Q: The target is large ribosomal subunit protein uL5 from the Patescibacteria group.

Target sequence: MLQETISTTIKEKLIKLTGRKQVLSLPRLSKVVLNYRVPDARDSQESLNSAIEELTAIAGQKPSLTKSKKSIANFKLRQGDPLALKVTLRGKRMYGFVEKLFSIVLPRLRDFKGLSLSSFDNSGNYNLTLKDQTYFPEIDLDKVSKIRSLQVTLGITTSSKDEAKMLLSALGLPFEKEDK

Starting binder: DEEERILRAFEAAEAALRRVRRERGLSRRDRVRIARRAAERLLREGLSEEIASELYQLVMIAGALQ

Co-folded model of the target and the binder:
């Protein structure tokens, strides 16, 4: 109750400071989901352990293992379906990750011209794939045996692409410019 | 007193919002610094991470709307 009142009051003061009338419905980043595929984990515990260490360092918390359990309807039974590591960041770890992304990771990408506007989904969430985990400063290059892709999903509380773009731009994430 | 701490946290949040709206020439790094300090102040005063995260984002939005 009191904490909710504080949040509402802060938003009302933002309305007065900016002249915007829809501050109470402003979008916010609710979570960051990291998905790190380790398909070779079936054949190598070392690869799985290495991937766990890498994602833990990147995220600042230990990931959970994601398995797909499928009923086999044909002659092939797949045990240990493709493995992935997943971590959901909220709060301090969430905005700390976003700061790292725009200040360190994205500047390291060659030919990066901004985030694509086409990567928003129908719910307004943003999906970003980083093809190489070594863009992250936490990764020890001497210990990397395999280059892996990291999928980043930015969970946003609005489905409006314009509002989501404004939010992400305000947080420091650059979008590619339109030609005009 | 818990109420007094919460009131001080609210005053710090308001100060951060005013600062990013009024100061000219603030870099994104400066805005991040202000937003982070404000959010961490709320956490130290016992407010939830959700509210602290919301304040962080509001400060960043307020600074970008210049």
């Amino acid at each position: 109750m009191l904490q909710e009142t504080i949040s509402t009051t802060i938003k009302e003061k933002l309305i007065k400071l900016t002249g915007r009338k829809q501050v109470l419905s402003l979008p916010r980043l609710s979570k960051v989901v990291l998905n790190y595929r380790v398909p070779d984990a079936r054949d190598s515990q070392e690869s799985l352990n290495s991937a766990i260490e890498e994602l833990t360092a990147i995220a600042g918390q230990k990931p959970s293992l994601t398995k797909s359990k499928k009923s086999i309807a044909n002659f092939k039974l797949r045990q240990g379906d493709p493995l992935a590591l997943k971590v959901t960041l909220r709060g301090k770890r969430m905005y700390g990750f976003v700061e790292k992304l725009f200040s360190i990771v994205l500047p390291r990408l060659r030919d990066f011209k901004g985030l694509s506007l086409s990567s928003f989904d129908n719910s307004g969430n943003y999906n970003l794939t980083l093809k190489d985990q070594t863009y992250f400063p936490e990764i020890d290059l001497d210990k990397v045996s395999k280059i892996r892709s990291l999928q980043v999903t930015l969970g946003i509380t609005t489905s409006s692409k314009d509002e989501a773009k404004m939010l992400l731009s305000a947080l420091g994430l650059p979008f590619e410019k339109e030609d005009k | 007193d818990e109420e007094e701490r919460i009131l001080r946290a609210f005053e710090a949040a308001e100060a951060a919002l005013r600062r990013v709206r009024r100061e000219r020439g603030l870099s994104r790094r400066d805005r991040v610094r202000i937003a982070r300090r404000a959010a961490e102040r709320l956490l130290r005063e016992g407010l939830s991470e959700e509210i602290a995260s919301e304040l962080y984002q509001l400060v960043m939005i307020a600074g970008a709307l210049q």

A: All structures and binding outcomes here are computed predictions, not measurements.

Q: What are the binder edits R28H, S48R and S53F together likely to do to binding?

A: Likely diminish it. Binder H28 keeps the arginine's contacts with target F102 and G172 and adds a hydrogen bond to the backbone of target L171. R48 gains a salt bridge to target E4, and F53 extends from target Y95 to G91 and K92. However, binder I6 loses target I6, and binder F10 trades target T9 and K13 for I6. These mixed changes don't clearly explain the decline.

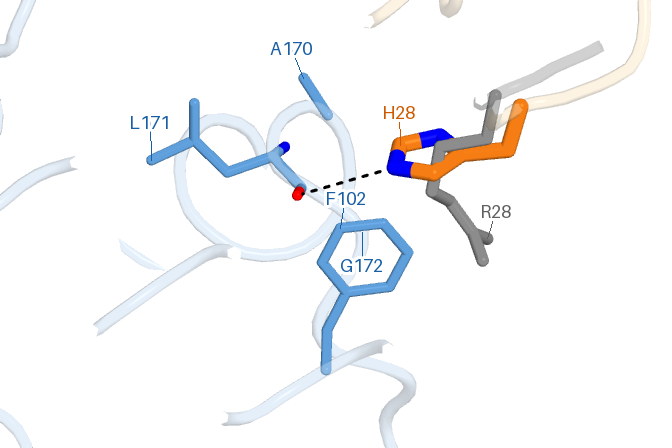
Binder edit R28H beside target F102, L171 and G172, with the old side chain gray, the new one orange and target residues blue. Only one of the repeated predictions is pictured each time, with dashes for its possible hydrogen bonds; the description keeps to bonds found in a majority of the models.

Q: Verdict on E40K, S48F and Q57V, again from the starting design?

A: Highly detrimental, by prediction, with no reliable bound arrangement. Binder E40 and S48 only graze the target, whereas Q57 lies against target R28, L29 and L171 and hydrogen-bonds to the L29 backbone. Valine cannot make that bond, and K40 may repel target K92. Either could contribute.

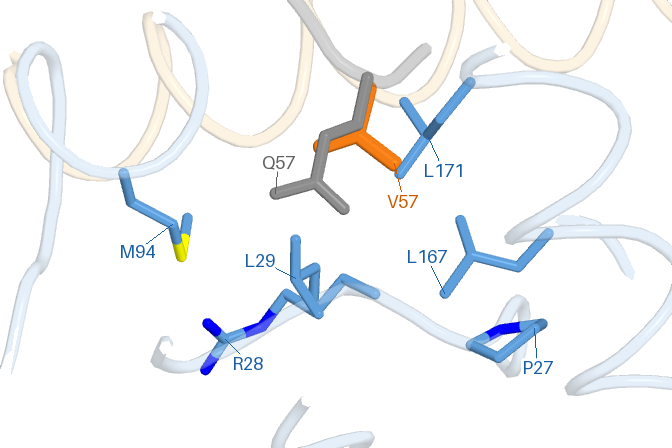
Q57V overlaid on the earlier pose, near target R28, L29 and L171.

Q: Should the mutant with E2R, L7R, L47V and E54D be considered a gain-of-binding variant?

A: Yes, it gains predicted binding and becomes the best design so far. Binder E54 hydrogen-bonds to target S7 and pairs with K11, while the shorter D54 forms a salt bridge with target R28. V47 keeps leucine's contact with target Q3 but gives up I6, and binder positions 2 and 7 make no lasting contact before or after. The new charge pairing may help, but credit belongs to the group, and all four edits carry forward.

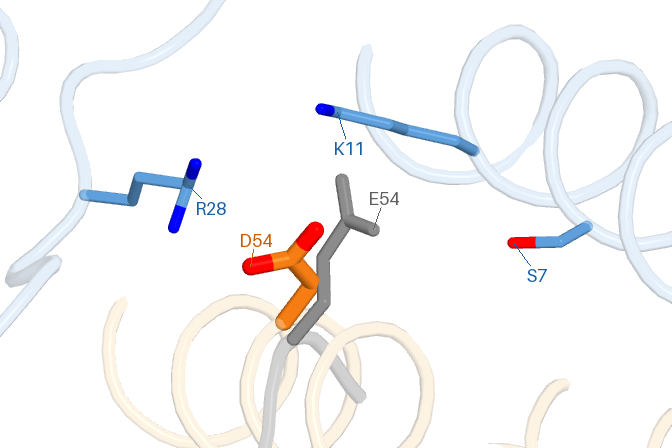
E54D with target S7, K11 and R28.

Q: How does E49F look for binding?

A: Very poor; modelled binding deteriorates so much that the binder has no dependable placement. Binder E49, in helix 3, only skims target R90, G91 and K92. That patch is positively charged, so it plausibly suits an acid better than a bulky ring, even without close contact.

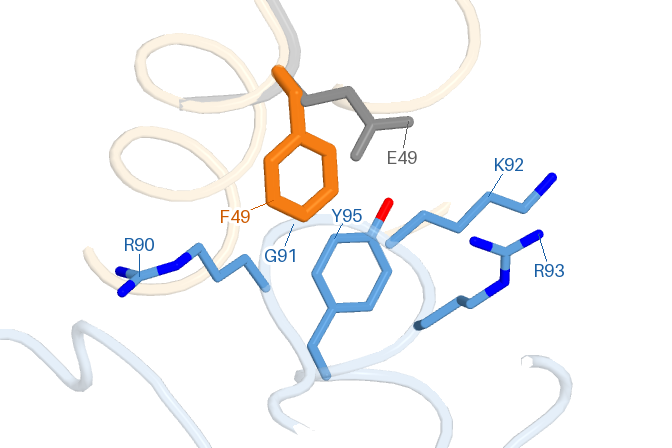
E49F superimposed on the earlier pose, beside target R90, G91 and K92.

Q: Is binding diminished in the mutant with R21H, R36Q, E49R and Y56I?

A: Yes, severely in the prediction, which finds no convincing complex. The edits remove both binder R36's salt bridge and Y56's hydrogen bond to target E99, along with the ring resting on target Y95. They also replace binder R21, which bonds to the backbone of target L17, and put a positive charge near target R90 and K92. No single cause can be separated out.

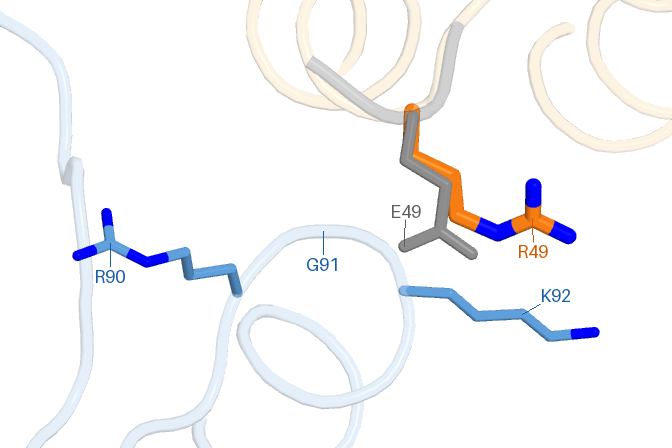
E49R placed on the earlier pose, with target R90, G91 and K92.

Q: What are L17Q, R28Y, G46L and L65Y likely to do to binding?

A: Likely diminish it greatly, leaving the binder's position uncertain. Beforehand, binder R28 rests on target F102 and G172, and binder L65 on target T18, while binder L17 and G46 hardly reach the target. The tyrosines may fit badly, or losing glycine may strain the loop, but the contacts can't settle this.

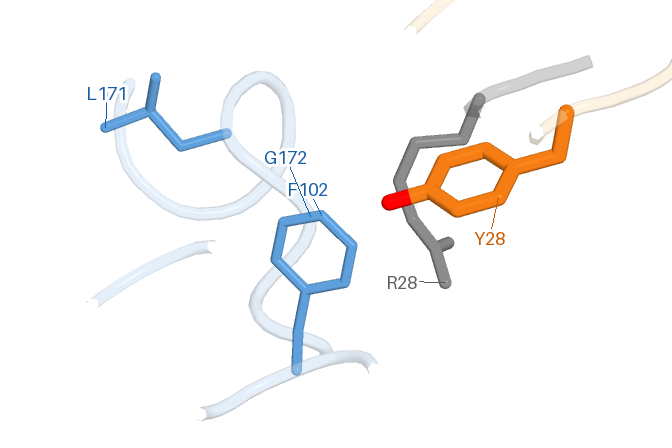
R28Y overlaid on the earlier pose, near target F102, L171 and G172.

Q: Verdict on L55M?

A: Predicted to be beneficial, so it joins the best design so far. Binder L55, in helix 3, has no consistent partner, but methionine reaches target I10. Its longer, flexible side chain probably fits that hydrophobic spot better than branched leucine. Binder E14 also gains contact with target I10, and binder L65 with target M166.

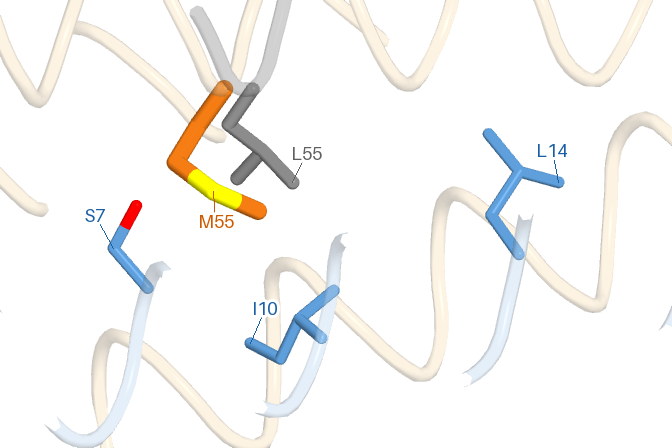
L55M with target S7, I10 and L14.

Q: Should R36G be considered a gain-of-binding edit?

A: No, it brings a large loss of computed binding. Binder R36, in helix 2, forms a salt bridge with target E99, which glycine cannot replace. Binder Y56 also loses its hydrogen bond and packing with E99, and binder R21 slips off target L17. The arginine seems to support a wider network, and glycine may loosen the helix too.

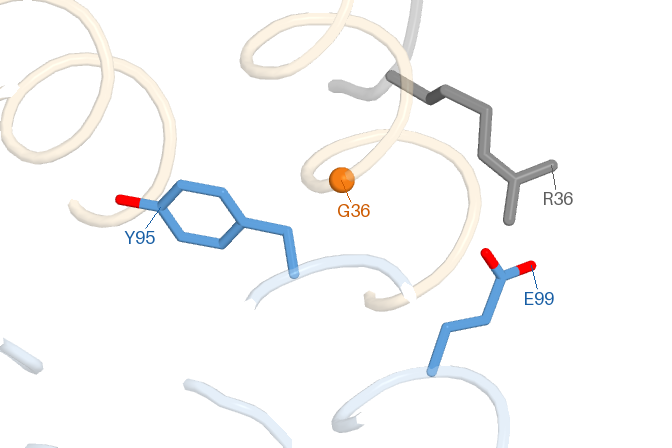
R36G with target Y95 and E99.

Q: How do V47Y, E50Y, D54Y and M60L look for binding?

A: Very poor; predicted binding falls sharply, and no trustworthy complex emerges. Binder E50 and D54 both pair with target R28, and in the best design so far D54 also pairs with target K11. Tyrosines erase those charges and add bulk, a plausible cause. Altered packing of binder V47 on target Q3, or M60 on target L171, may also matter.

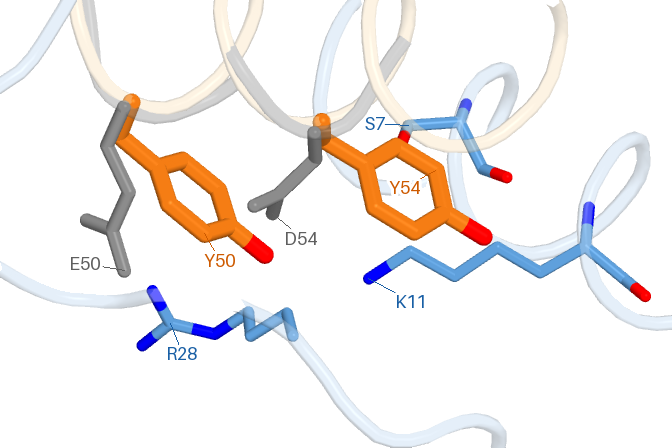
D54Y and E50Y superimposed on the earlier pose, beside target S7, K11 and R28.

Q: Is binding diminished in the L17I mutant?

A: No, it is predicted to stay about the same. Binder L17, in helix 1, sits against target L14, while isoleucine only brushes target I10 and L14. Binder Q57 also loses contact with target L171. The site appears to tolerate either hydrophobic shape, and the edit is not kept.

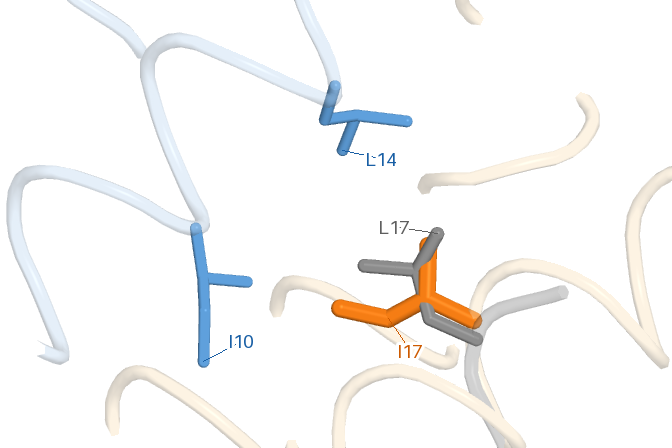
L17I with target I10 and L14.

Q: What's M55Y likely to do to binding?

A: Likely diminish it. Tyrosine meets target I10 just as methionine does, but the surroundings rearrange. Binder E3 loses target L2, and binder F10 loses target Q3 and S7, despite gains such as binder I51 on target I6. The rigid ring may disturb how helix 1 sits, and M55 stays.

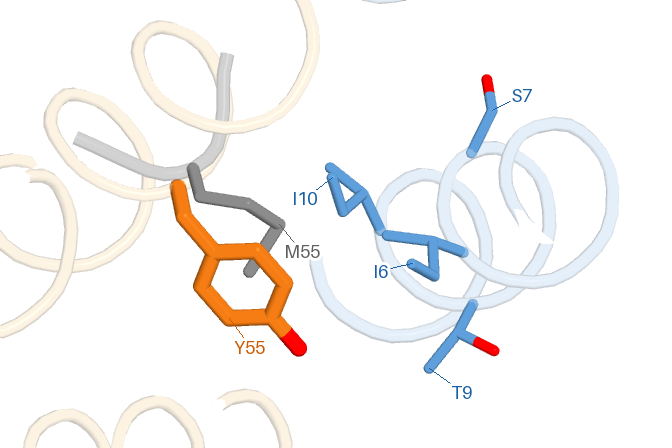
M55Y with target I6, S7, T9 and I10.

Q: Verdict on R28Y, E40A, E50S and Y56F?

A: Strongly detrimental in the model, with no credible binding position. Each edit removes a polar link: binder R28 to the backbone of target G172, E40 to target K92, E50 to target R28, and the Y56 hydroxyl to target E99. The losses probably add up, though their shares are unknown.

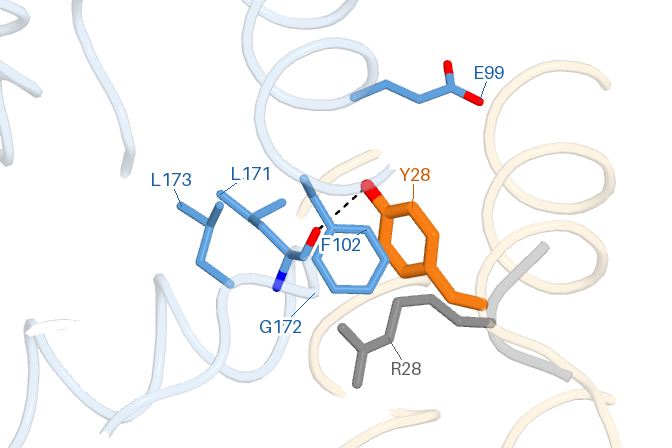
R28Y with target F102, L171 and G172.

Q: Do R28K, E49K, L58V and M60P make a gain-of-binding variant?

A: No, this mutant loses much of its predicted binding and cannot be placed reliably. Proline replaces binder M60, which touches target L171, and may break helix 3. Valine shortens binder L58, which lies on target K11 and L14. The lysines could disturb the bond to target G172 and repel target R90 and K92. Proline is a natural suspect, but its effect isn't isolated.

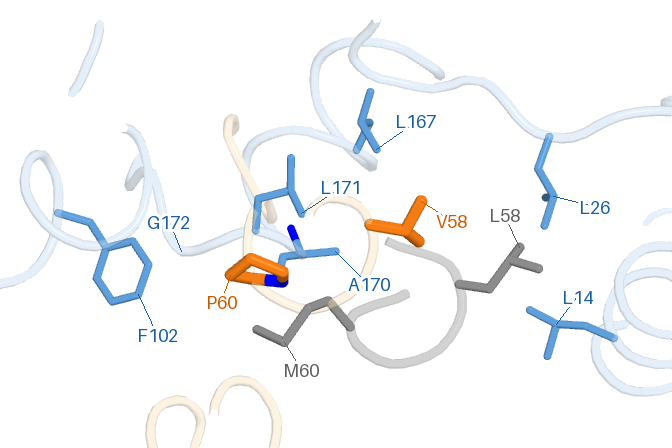
L58V and M60P placed on the earlier pose, near target L14, L26 and L171.

Q: How do E3D, A12R, D54A and Q57L look for binding?

A: Very poor; computed binding deteriorates greatly, and the binder shifts on the target. Binder A54 touches target L26 but gives up the salt bridges to K11 and R28. L57 keeps glutamine's packing partners and adds target L167, yet loses the hydrogen bond to the L29 backbone. Binder D3 still meets target L2, and position 12 stays uninvolved. Extra hydrophobic contact apparently fails to replace the polar links.

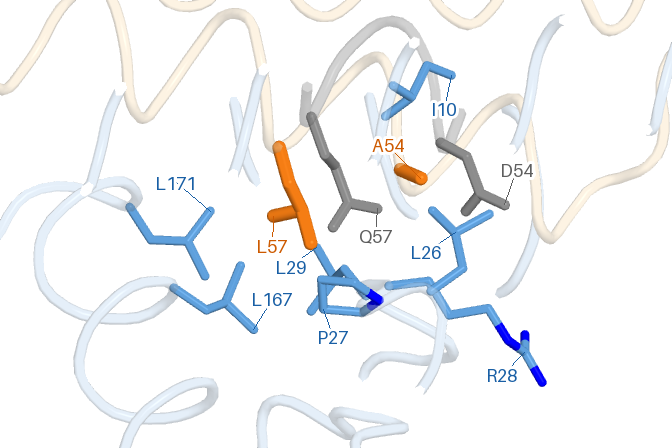
Q57L and D54A with target L26, R28, L29 and L167.

Q: Is binding diminished in the I61L mutant?

A: No, expected binding is essentially undiminished. In helix 3, leucine keeps isoleucine's contact with target L167 and adds L26, while binder Q57 loses target L171. The changes may offset each other, and I61 stays.

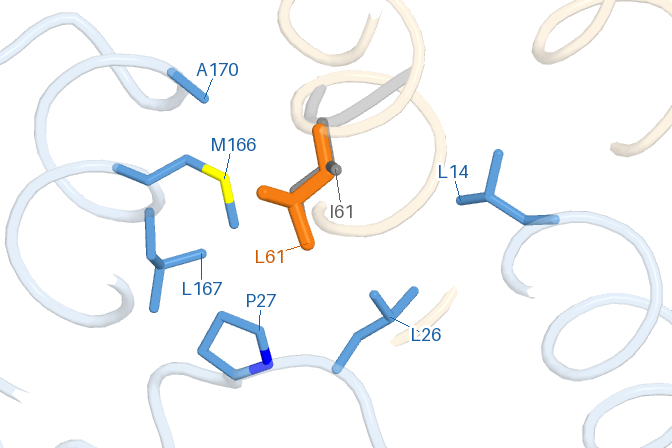
I61L with target L26 and L167.

Q: What's D54A alone likely to do to binding?

A: Likely diminish it drastically, with no well-defined complex. Alanine cannot form the salt bridges from binder D54 to target K11 and R28. Because this edit stands alone, it is good evidence that an acid between these two positive residues helps anchor the binder.

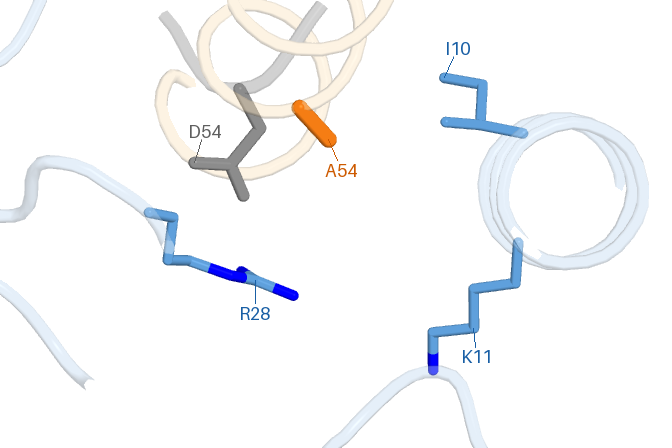
D54A overlaid on the earlier pose, beside target I10, K11 and R28.

Q: Verdict on E40V?

A: Predicted to be very detrimental, with the binding position left in doubt. Binder E40, in helix 2, pairs with target K92 in the best design so far. Valine removes that charge and is also less suited to a helix, so both effects may contribute.

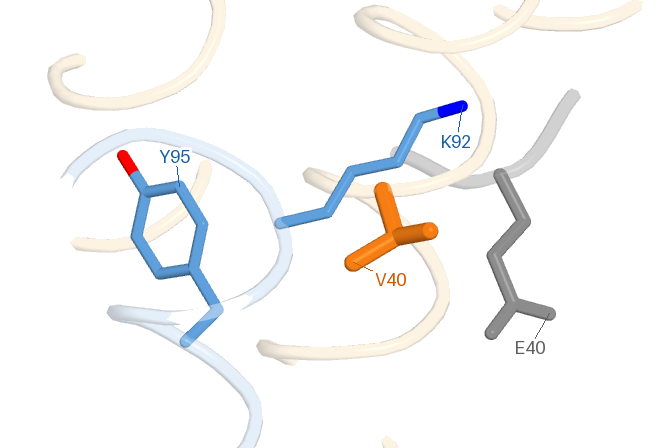
E40V superimposed on the earlier pose, near target K92 and Y95.

Q: Should the mutant with L17I, R21F and E40D be considered a gain-of-binding variant?

A: Yes, it gains modelled binding, and all three edits are kept. Binder F21 covers target L17 and T18, where arginine meets only L17. Binder I17 retains target L14, and D40 preserves the salt bridge to target K92. Binder R31 and E49 gain hydrogen bonds to the backbones of target A170 and K92, respectively, although some packing on target F102, L167 and L171 is lost. Since L17I alone is neutral, R21F or E40D may drive the gain, but neither is isolated.

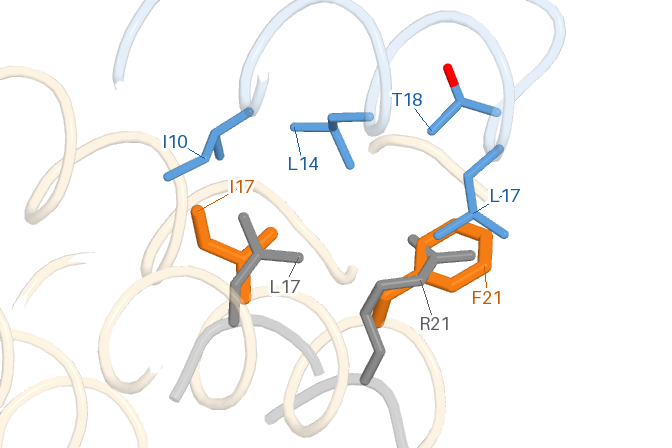
R21F and L17I with target I10, L14, L17 and T18.

Q: Which design is best overall?

A: The one combining E2R, L7R, L17I, R21F, E40D, L47V, E54D and L55M. Its predicted binding is far better than the starting design's, and its interface is modelled with confidence.

Final sequence: DREERIRRAFEAAEAAIRRVFRERGLSRRDRVRIARRAADRLLREGVSEEIASDMYQLVMIAGALQ

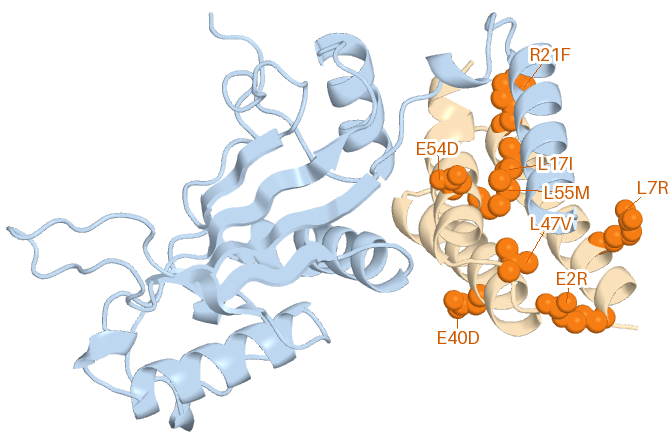
The whole final complex, with the target pale blue, the binder pale orange and side chains that differ from the start as orange spheres.

Q: What does this target want from a binder?

A: The predictions favor matched charges around a hydrophobic contact surface. Single edits give the clearest support to an acid at binder position 54 for target K11 and R28, an acid at 40 for target K92, glutamate at 49 near target R90 and K92, and arginine at 36 for target E99. Grouped edits suggest, less firmly, keeping binder E50 for target R28, Y56 for target Y95 and E99, Q57 for the backbone of target L29, and binder R28 for target F102 and G172.

For packing, the predictions favor flexible methionine at binder position 55 against target I10, and accept leucine or isoleucine at 17 and 61. The best design also sets binder F10 on target I6 and I10, F21 on target L17 and T18, L58 on target L14, and M60 on target L171. The predictions argue against trading the charged anchors for nonpolar side chains, against tyrosine at 55 and, more tentatively, against glycine or proline within the contacting helices.